Shaping a minibinder against ribosomal protein uS9c

The binder covers a patch of β-strands and neighbouring loops on small ribosomal subunit protein uS9c from Phaeodactylum tricornutum. Hydrophobic side chains lie here among lysines and an arginine.

Target sequence: MDSKKELIFKKENIGLGKRKQSIARVFLLPGDGKIIINKTSGNKYLQYNDNYLNTVWSPLEKLNLEKQFDIVALVQGGGLTGQAQAIQLGVARLLCTMDKENRSILKPFGFLTRDSRIKERKKYGLRKARKAPQYSKR

Starting binder, a helical protein of 82 residues: DEEEDDEYLILLMVMLAQVKYVENSEKVEAIEDPAERFAFAKELAIEAAEILFELNPDAFTEEDKERIRNGDLPDAVLEFLQ

Folding the sequences together gives this model.
């Protein structure tokens, strides 16, 4: 219980991964090795497929952290292979943000790519442009 | 910048709401009336927001907290719940 809450969110606790047409936004919670994707159990979302599951867990496994964190992801676009790889990249980027030493460990395995692209989802944070809808139930 | 902070906070709220939703998926699915089901999902999202308020107390004004507690959630959260 306590370890789950001690790794509190900071601004950089959401990782972005892109692979082909797939985009994943990833959050790591202190936990016990659960995965949640798109409002469903991640095991079910990935069809209990060992290849996809190994893909998403690999960065944590290389650091021996897979039983200390839960993966929570939102993915869109592409097929399941691309989505799993996008999640993998997002997880790897988060791990590097949490501890710079992780980059040296993860980089040789090819989990990391160029970071940069999607520095702003303008629709998402469009300046309080959504103030008017804040009273709507939708 | 402030826009980037808002975006991260909204995404975190969605992520925590996702956890609450999955934890309660059997209860959510048991509610037959779509309006009641959505209202329950909103309550779960408010619970998720309360966790975020406690963890990042300086990130939210009291006005923000009150709006969210009254069900006035960010659009991204509402879209996620539908």
């Amino acid at each position: 219980m306590d370890s789950k809450k001690e790794l509190i969110f900071k601004k950089e606790n959401i990782g972005l991964g892109k692979r082909k047409q797939s985009i994943a936004r990833v959050f790591l919670l202190p936990g016990d090795g659960k995965i949640i994707i798109n409002k469903t159990s991640g095991n079910k979302y990935l069809q209990y497929n060992d290849n996809y599951l190994n893909t998403v867990w690999s960065p944590l496994e290389k650091l021996n952290l897979e039983k200390q964190f839960d993966i929570v992801a939102l993915v869109q676009g592409g097929g399941l292979t691309g989505q799993a790889q996008a999640i993998q990249l997002g997880v790897a980027r988060l791990l590097c943000t949490m501890d710079k030493e992780n980059r040296s460990i993860l980089k040789p395995f090819g989990f990391l790519t160029r970071d940069s692209r999607i520095k702003e989802r303008k629709k998402y944070g469009l300046r309080k442009a959504r103030k008017a809808p804040q009273y709507s139930k939708r | 910048d402030e826009e980037e902070d808002d975006e991260y906070l909204i995404l975190l709220m969605v992520m925590l709401a996702q956890v609450k939703y999955v934890e309660n998926s059997e209860k959510v699915e048991a509610i037959e009336d779509p309006a009641e089901r959505f209202a329950f999902a909103k309550e779960l999202a408010i619970e998720a927001a309360e966790i975020l308020f406690e963890l990042n107390p300086d990130a939210f004004t009291e006005e923000d907290k009150e709006r969210i507690r009254n069900g006035d959630l960010p659009d991204a959260v509402l879209e996620f719940l539908q």

The binder's first helix lies across this patch, with further contacts from helices 2 and 4. All structures and binding effects here come from computation, not experiment. Each round mutates the best design so far and is compared with it.

1. Lysine goes in place of Val14 and phenylalanine in place of Met15, both in helix 1. The pair is predicted to be harmless, without clear benefit. Position 14 still meets target Leu74. The ring keeps methionine's target partners, Arg25, Phe27, Val72 and Leu74, and adds Ile14 and Ala73. However, the binder shifts and its Leu12 leaves target Phe9, perhaps offsetting the gain. The starting design stays.

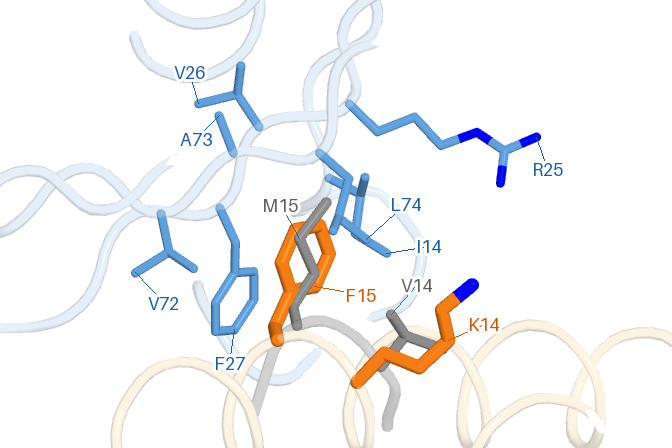
Phenylalanine in place of Met15 and lysine in place of Val14, with old side chains gray, new ones orange, and target residues including Phe27 and Leu74 blue. Dashes in these pictures mark polar contacts in a single prediction; only those that persist from model to model count as bonds in the text.

2. This round puts tryptophan in place of Tyr8 (helix 1), and tyrosine in place of both Asn56 (a loop) and Leu81 (helix 4). The modelled interaction gets weaker. Tryptophan keeps target Lys11 and Ile14, while the tyrosines engage target Phe9, Asn13 and Lys39. The added bulk may displace the binder, whose Gln18 and Phe80 lose hydrogen bonds to target Ala73 and Lys39, respectively.

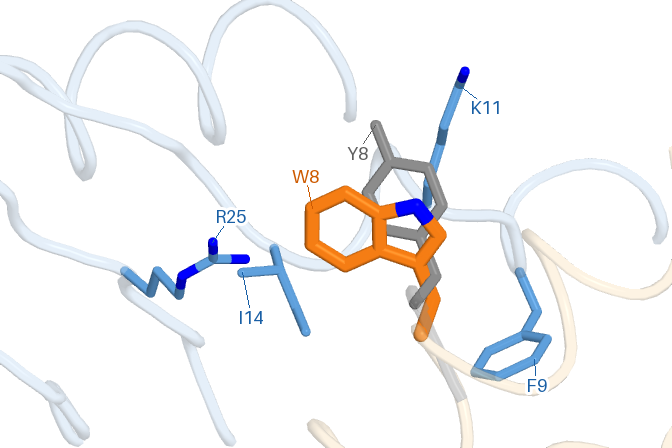
Tryptophan in place of Tyr8, beside target Lys11 and Ile14.

3. Glycine goes in place of Glu3, serine in place of Glu7 and histidine in place of Asp72. Predicted binding is about unchanged, and the mutations are dropped. Loop position 3 gives up target Arg127, position 7 in helix 1 loses only glancing contacts, and loop position 72 has no lasting partner either way. These acidic side chains appear dispensable.

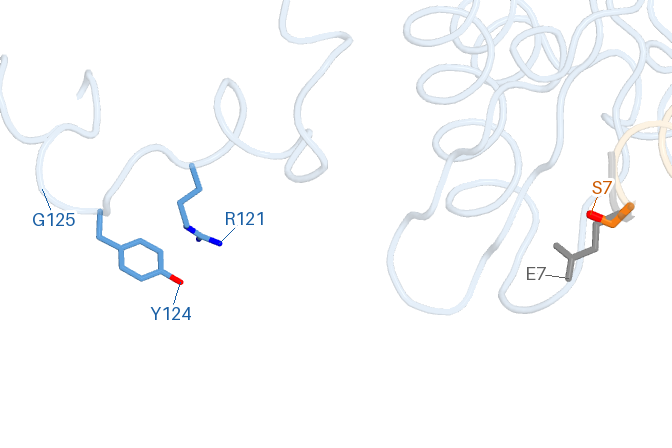
Serine in place of Glu7, with target Arg121, Tyr124 and Gly125.

4. Next come phenylalanine in place of Val19, in helix 1, and methionine in place of Asp72. The combination is computed to be unfavorable. Valine rests on target Ile36 and Val72, whereas the ring trades Val72 for target Leu29 and Asp70. The binder moves, losing its Gln18 hydrogen bond to target Ala73. Since position 72 remains uninvolved, an oversized ring is the likelier cause.

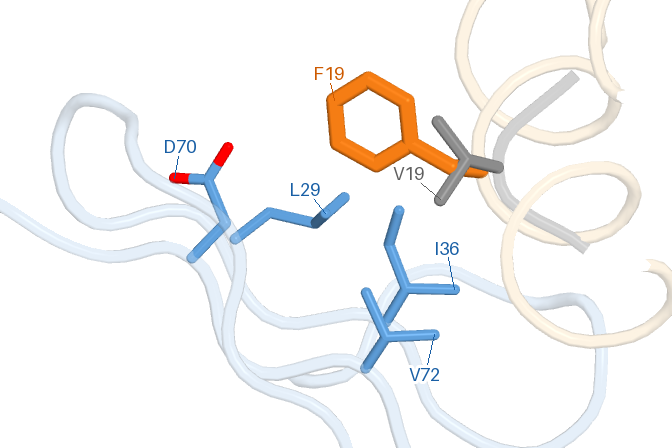
Phenylalanine in place of Val19, among target Leu29, Ile36, Asp70 and Val72.

5. Helix 1 receives aspartate in place of Tyr8, phenylalanine in place of Met15 and isoleucine in place of Gln18. Together they are expected to reduce affinity. Aspartate forms a salt bridge with target Lys11 but lets go of Ile14. Isoleucine cannot reproduce glutamine's hydrogen bonds to the target backbone at Asn38, Lys39 and Ala73. These losses may outweigh the ring's broader contact.

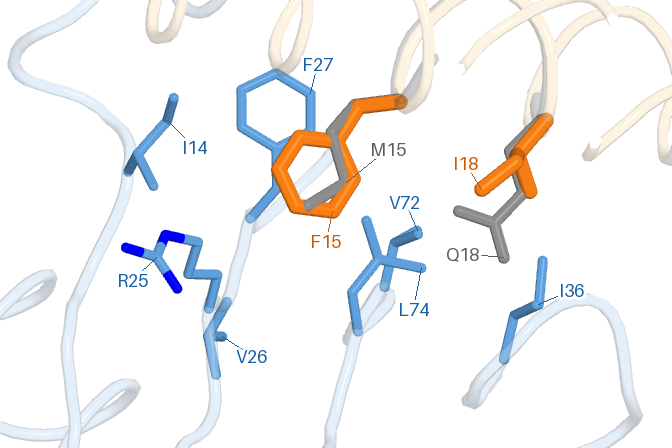
Phenylalanine in place of Met15 and isoleucine in place of Gln18, near target Phe27 and Ile36, with the old binder overlaid on the new pose.

6. Phenylalanine goes in place of both Leu12 and Met15, a helical turn apart. The result is slightly superior by the score. Binder Phe12 retains target Phe9, Ile14 and Phe27 and adds Lys10, while binder Phe15 adds target Ile14 and Val26. Both rings now touch target Ile14 and Phe27, plausibly covering this hydrophobic surface more fully. This becomes the best design so far.

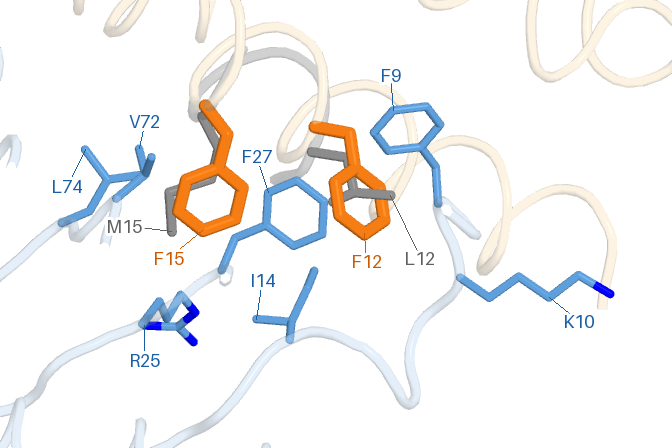
Phenylalanine in place of Leu12 and Met15, against target Phe9, Ile14 and Phe27.

7. The mutations are leucine in place of Val22, in helix 1, and tyrosine in place of Asn56. They are predicted to be harmful. Leucine finds only valine's target partners, Ile36, Lys39 and Thr40. Tyrosine hydrogen-bonds to the target backbone at Glu6 and Phe9, but binder Leu52 loses target Phe9 and binder Val19 loses target Ile36. The larger side chains may crowd their neighbours.

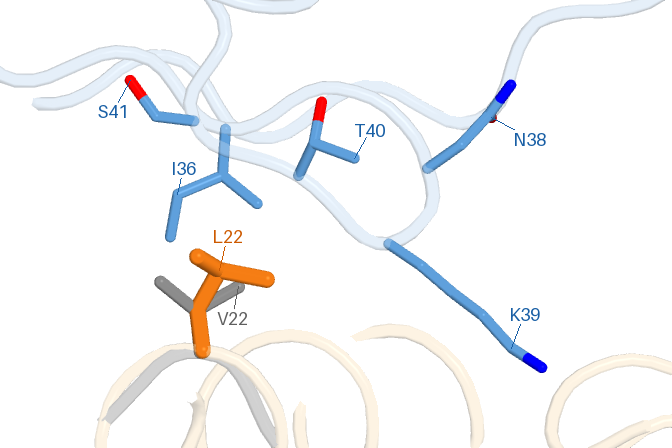
Leucine in place of Val22, near target Ile36, Lys39 and Thr40, with the old binder overlaid on the new pose.

8. Alanine goes in place of both Gln18 and Asn56, and glutamate in place of Asp64 (helix 3). The modelled interaction gets stronger. Position 18 surrenders its hydrogen bonds and most of its packing, position 56 now only grazes target Phe9, and position 64 stays out of contact. Binder Phe80 gains target Asn38, but the contacts hardly explain the improvement. Possibly, burying glutamine's polar amide costs more than its bonds repay. All three mutations carry forward.

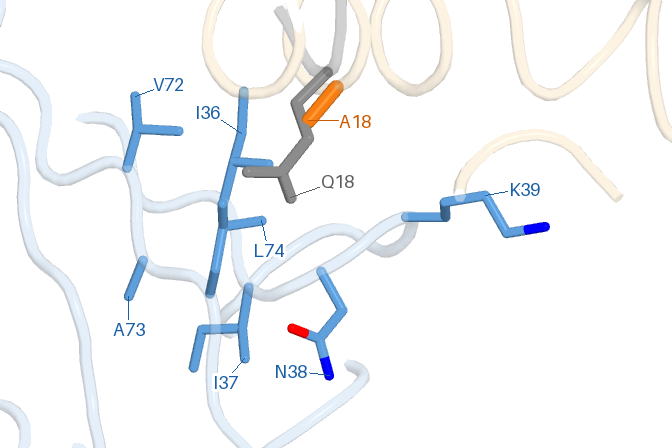
Alanine in place of Gln18, facing target Ile36, Asn38, Lys39 and Ala73.

9. This round puts leucine in place of both Phe12 and Phe15. The design is far inferior by the score. Position 12 picks up target Ile8 but loses Phe9, Lys10 and Asn13, and position 15 loses target Ile14, Arg25 and Val26. Hydrophobicity alone seems insufficient, as the leucines cover less surface than the rings.

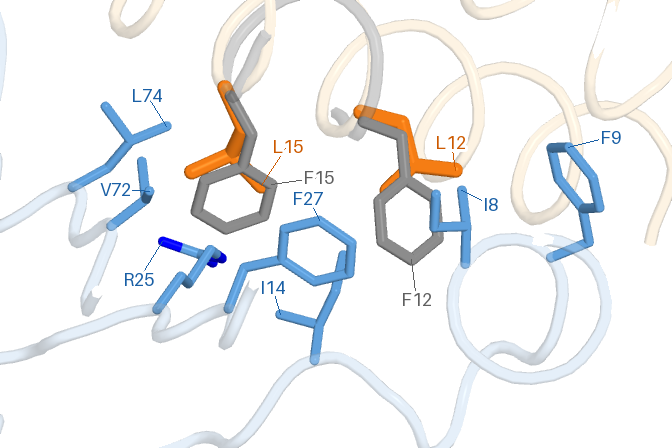
Leucine in place of Phe12 and Phe15, with target Phe9, Ile14, Arg25 and Phe27.

10. Leucine goes in place of Phe12, glutamine in place of Ala18 and alanine in place of Leu55 (helix 2). The set is expected to reduce affinity greatly. Position 12 loses target Lys10 and Asn13, and position 55 loses target Lys5. Glutamine recovers its hydrogen bonds, yet neighbouring binder Val19 leaves target Ile36 and Val72. The restored bonds apparently cannot compensate for the lost packing.

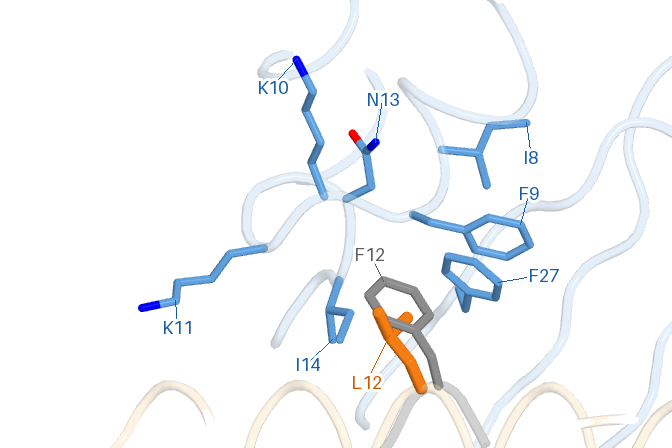
Leucine in place of Phe12, near target Phe9, Lys10, Asn13 and Ile14.

11. Helix 1 takes methionine in place of Leu11 and histidine in place of Ala18. This is computed to be strongly unfavorable. Methionine keeps target Ile14 and Arg25. Histidine presses against target Asn38, Lys39 and Leu74, while binder Phe80 loses its packing on the first two and binder Val14 on the third. Histidine may therefore be competing with its neighbours for space.

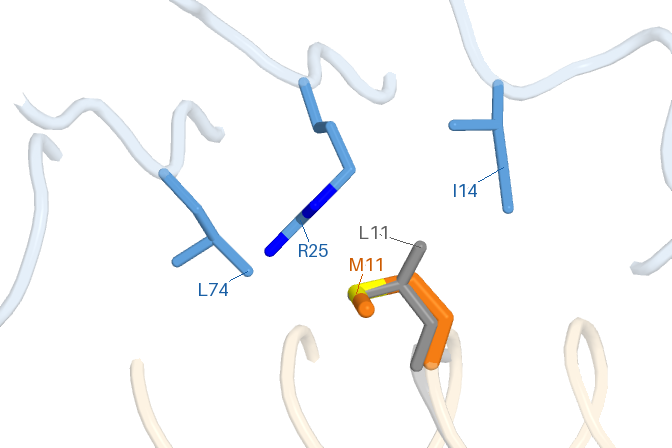
Methionine in place of Leu11, with target Ile14, Arg25 and Leu74.

12. Isoleucine goes in place of Leu52 (helix 2), glutamate in place of Phe80 (helix 4) and tryptophan in place of the terminal Gln82. The modelled interaction gets much weaker. Positions 52 and 82 keep their contacts. Position 80 retains its backbone hydrogen bond to target Lys39 but no longer lies against Asn38, Lys39 and Leu74, making the missing ring the likeliest cause.

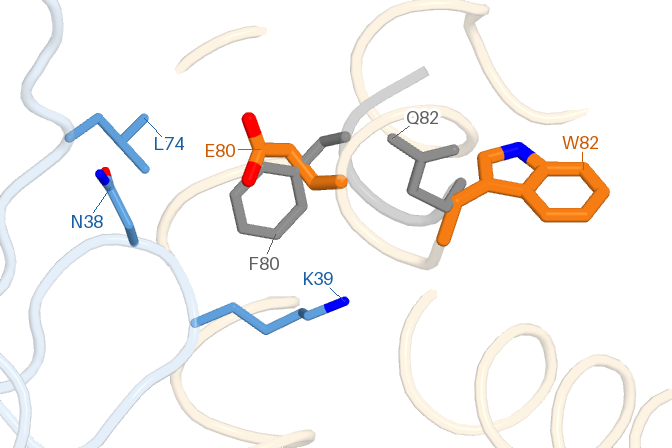
Glutamate in place of Phe80 and tryptophan in place of Gln82, with target Asn38, Lys39 and Leu74.

13. Helix 1 receives lysine in place of Glu4, glutamate in place of Leu9 and tryptophan in place of Phe12. The trio is predicted to be harmful. Reversing the charge at position 4 removes a salt bridge to target Lys11, and position 9 loses a faint contact with target Phe9. Tryptophan, although larger, misses target Asn13 and Phe27, suggesting that shape matters alongside size.

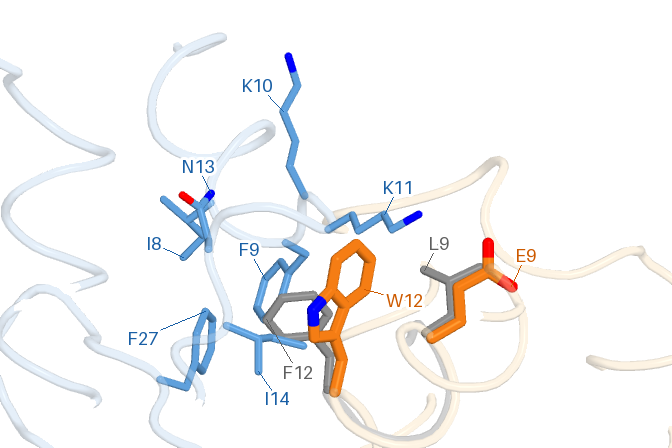
Tryptophan in place of Phe12 and glutamate in place of Leu9, near target Phe9, Asn13 and Phe27.

14. Lysine goes in place of Val14 and asparagine in place of Leu55. The pair is expected to enhance affinity. Lysine keeps target Leu74, presumably through its hydrocarbon stem. Asparagine keeps target Phe9 but releases Lys5, and binder Phe15 gains target Ala73. These small differences leave the benefit largely unexplained. Both mutations are kept.

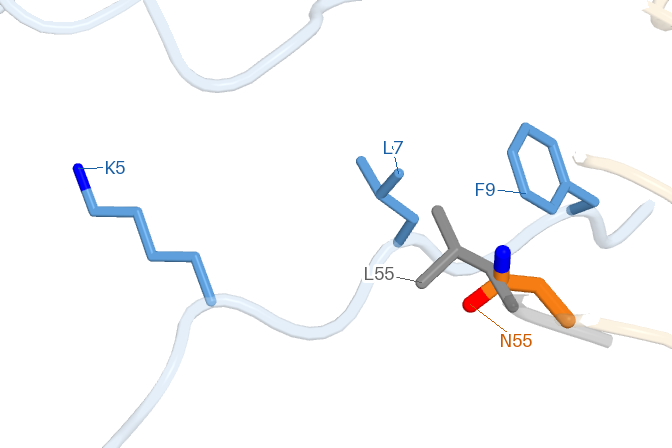
Asparagine in place of Leu55, beside target Lys5, Leu7 and Phe9.

The design from round 14 is the overall best, far superior to the start by the score and with a confidently predicted interface. It carries Phe12, Lys14, Phe15, Ala18, Asn55, Ala56 and Glu64.

Final sequence: DEEEDDEYLILFMKFLAAVKYVENSEKVEAIEDPAERFAFAKELAIEAAEILFENAPDAFTEEEKERIRNGDLPDAVLEFLQ

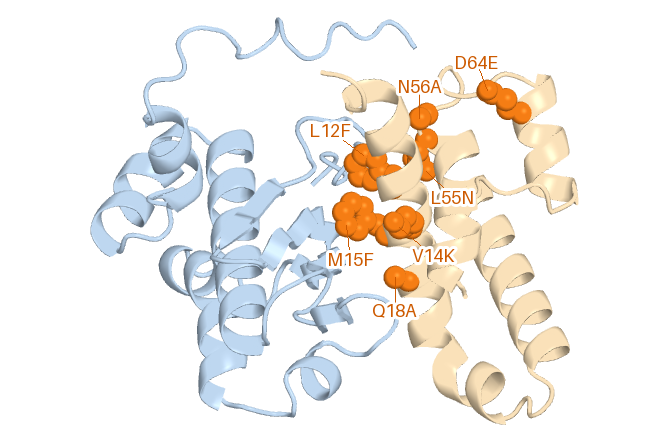
The final complex, with the target pale blue, the binder pale orange and side chains that differ from the start as orange spheres.

The predictions favor a binder helix with phenylalanines at 12 and 15, spanning target Phe9, Ile14, Phe27, Val72 and Leu74. They also favor a small alanine at binder position 18, compact valines at 19 and 22 beside target Ile36, and a ring at binder position 80 against target Asn38, Lys39 and Leu74. Binder Glu4 and Glu7 pair with target Lys11 and Arg25, and binder positions 14 and 55 accept polar side chains.

Because mutations come in groups, advice on any single position is an inference. With that caution, the predictions argue against leucines replacing the paired rings, tryptophan at 8 or 12, added bulk at 18, 19, 22 or 56, and an acidic side chain at 80.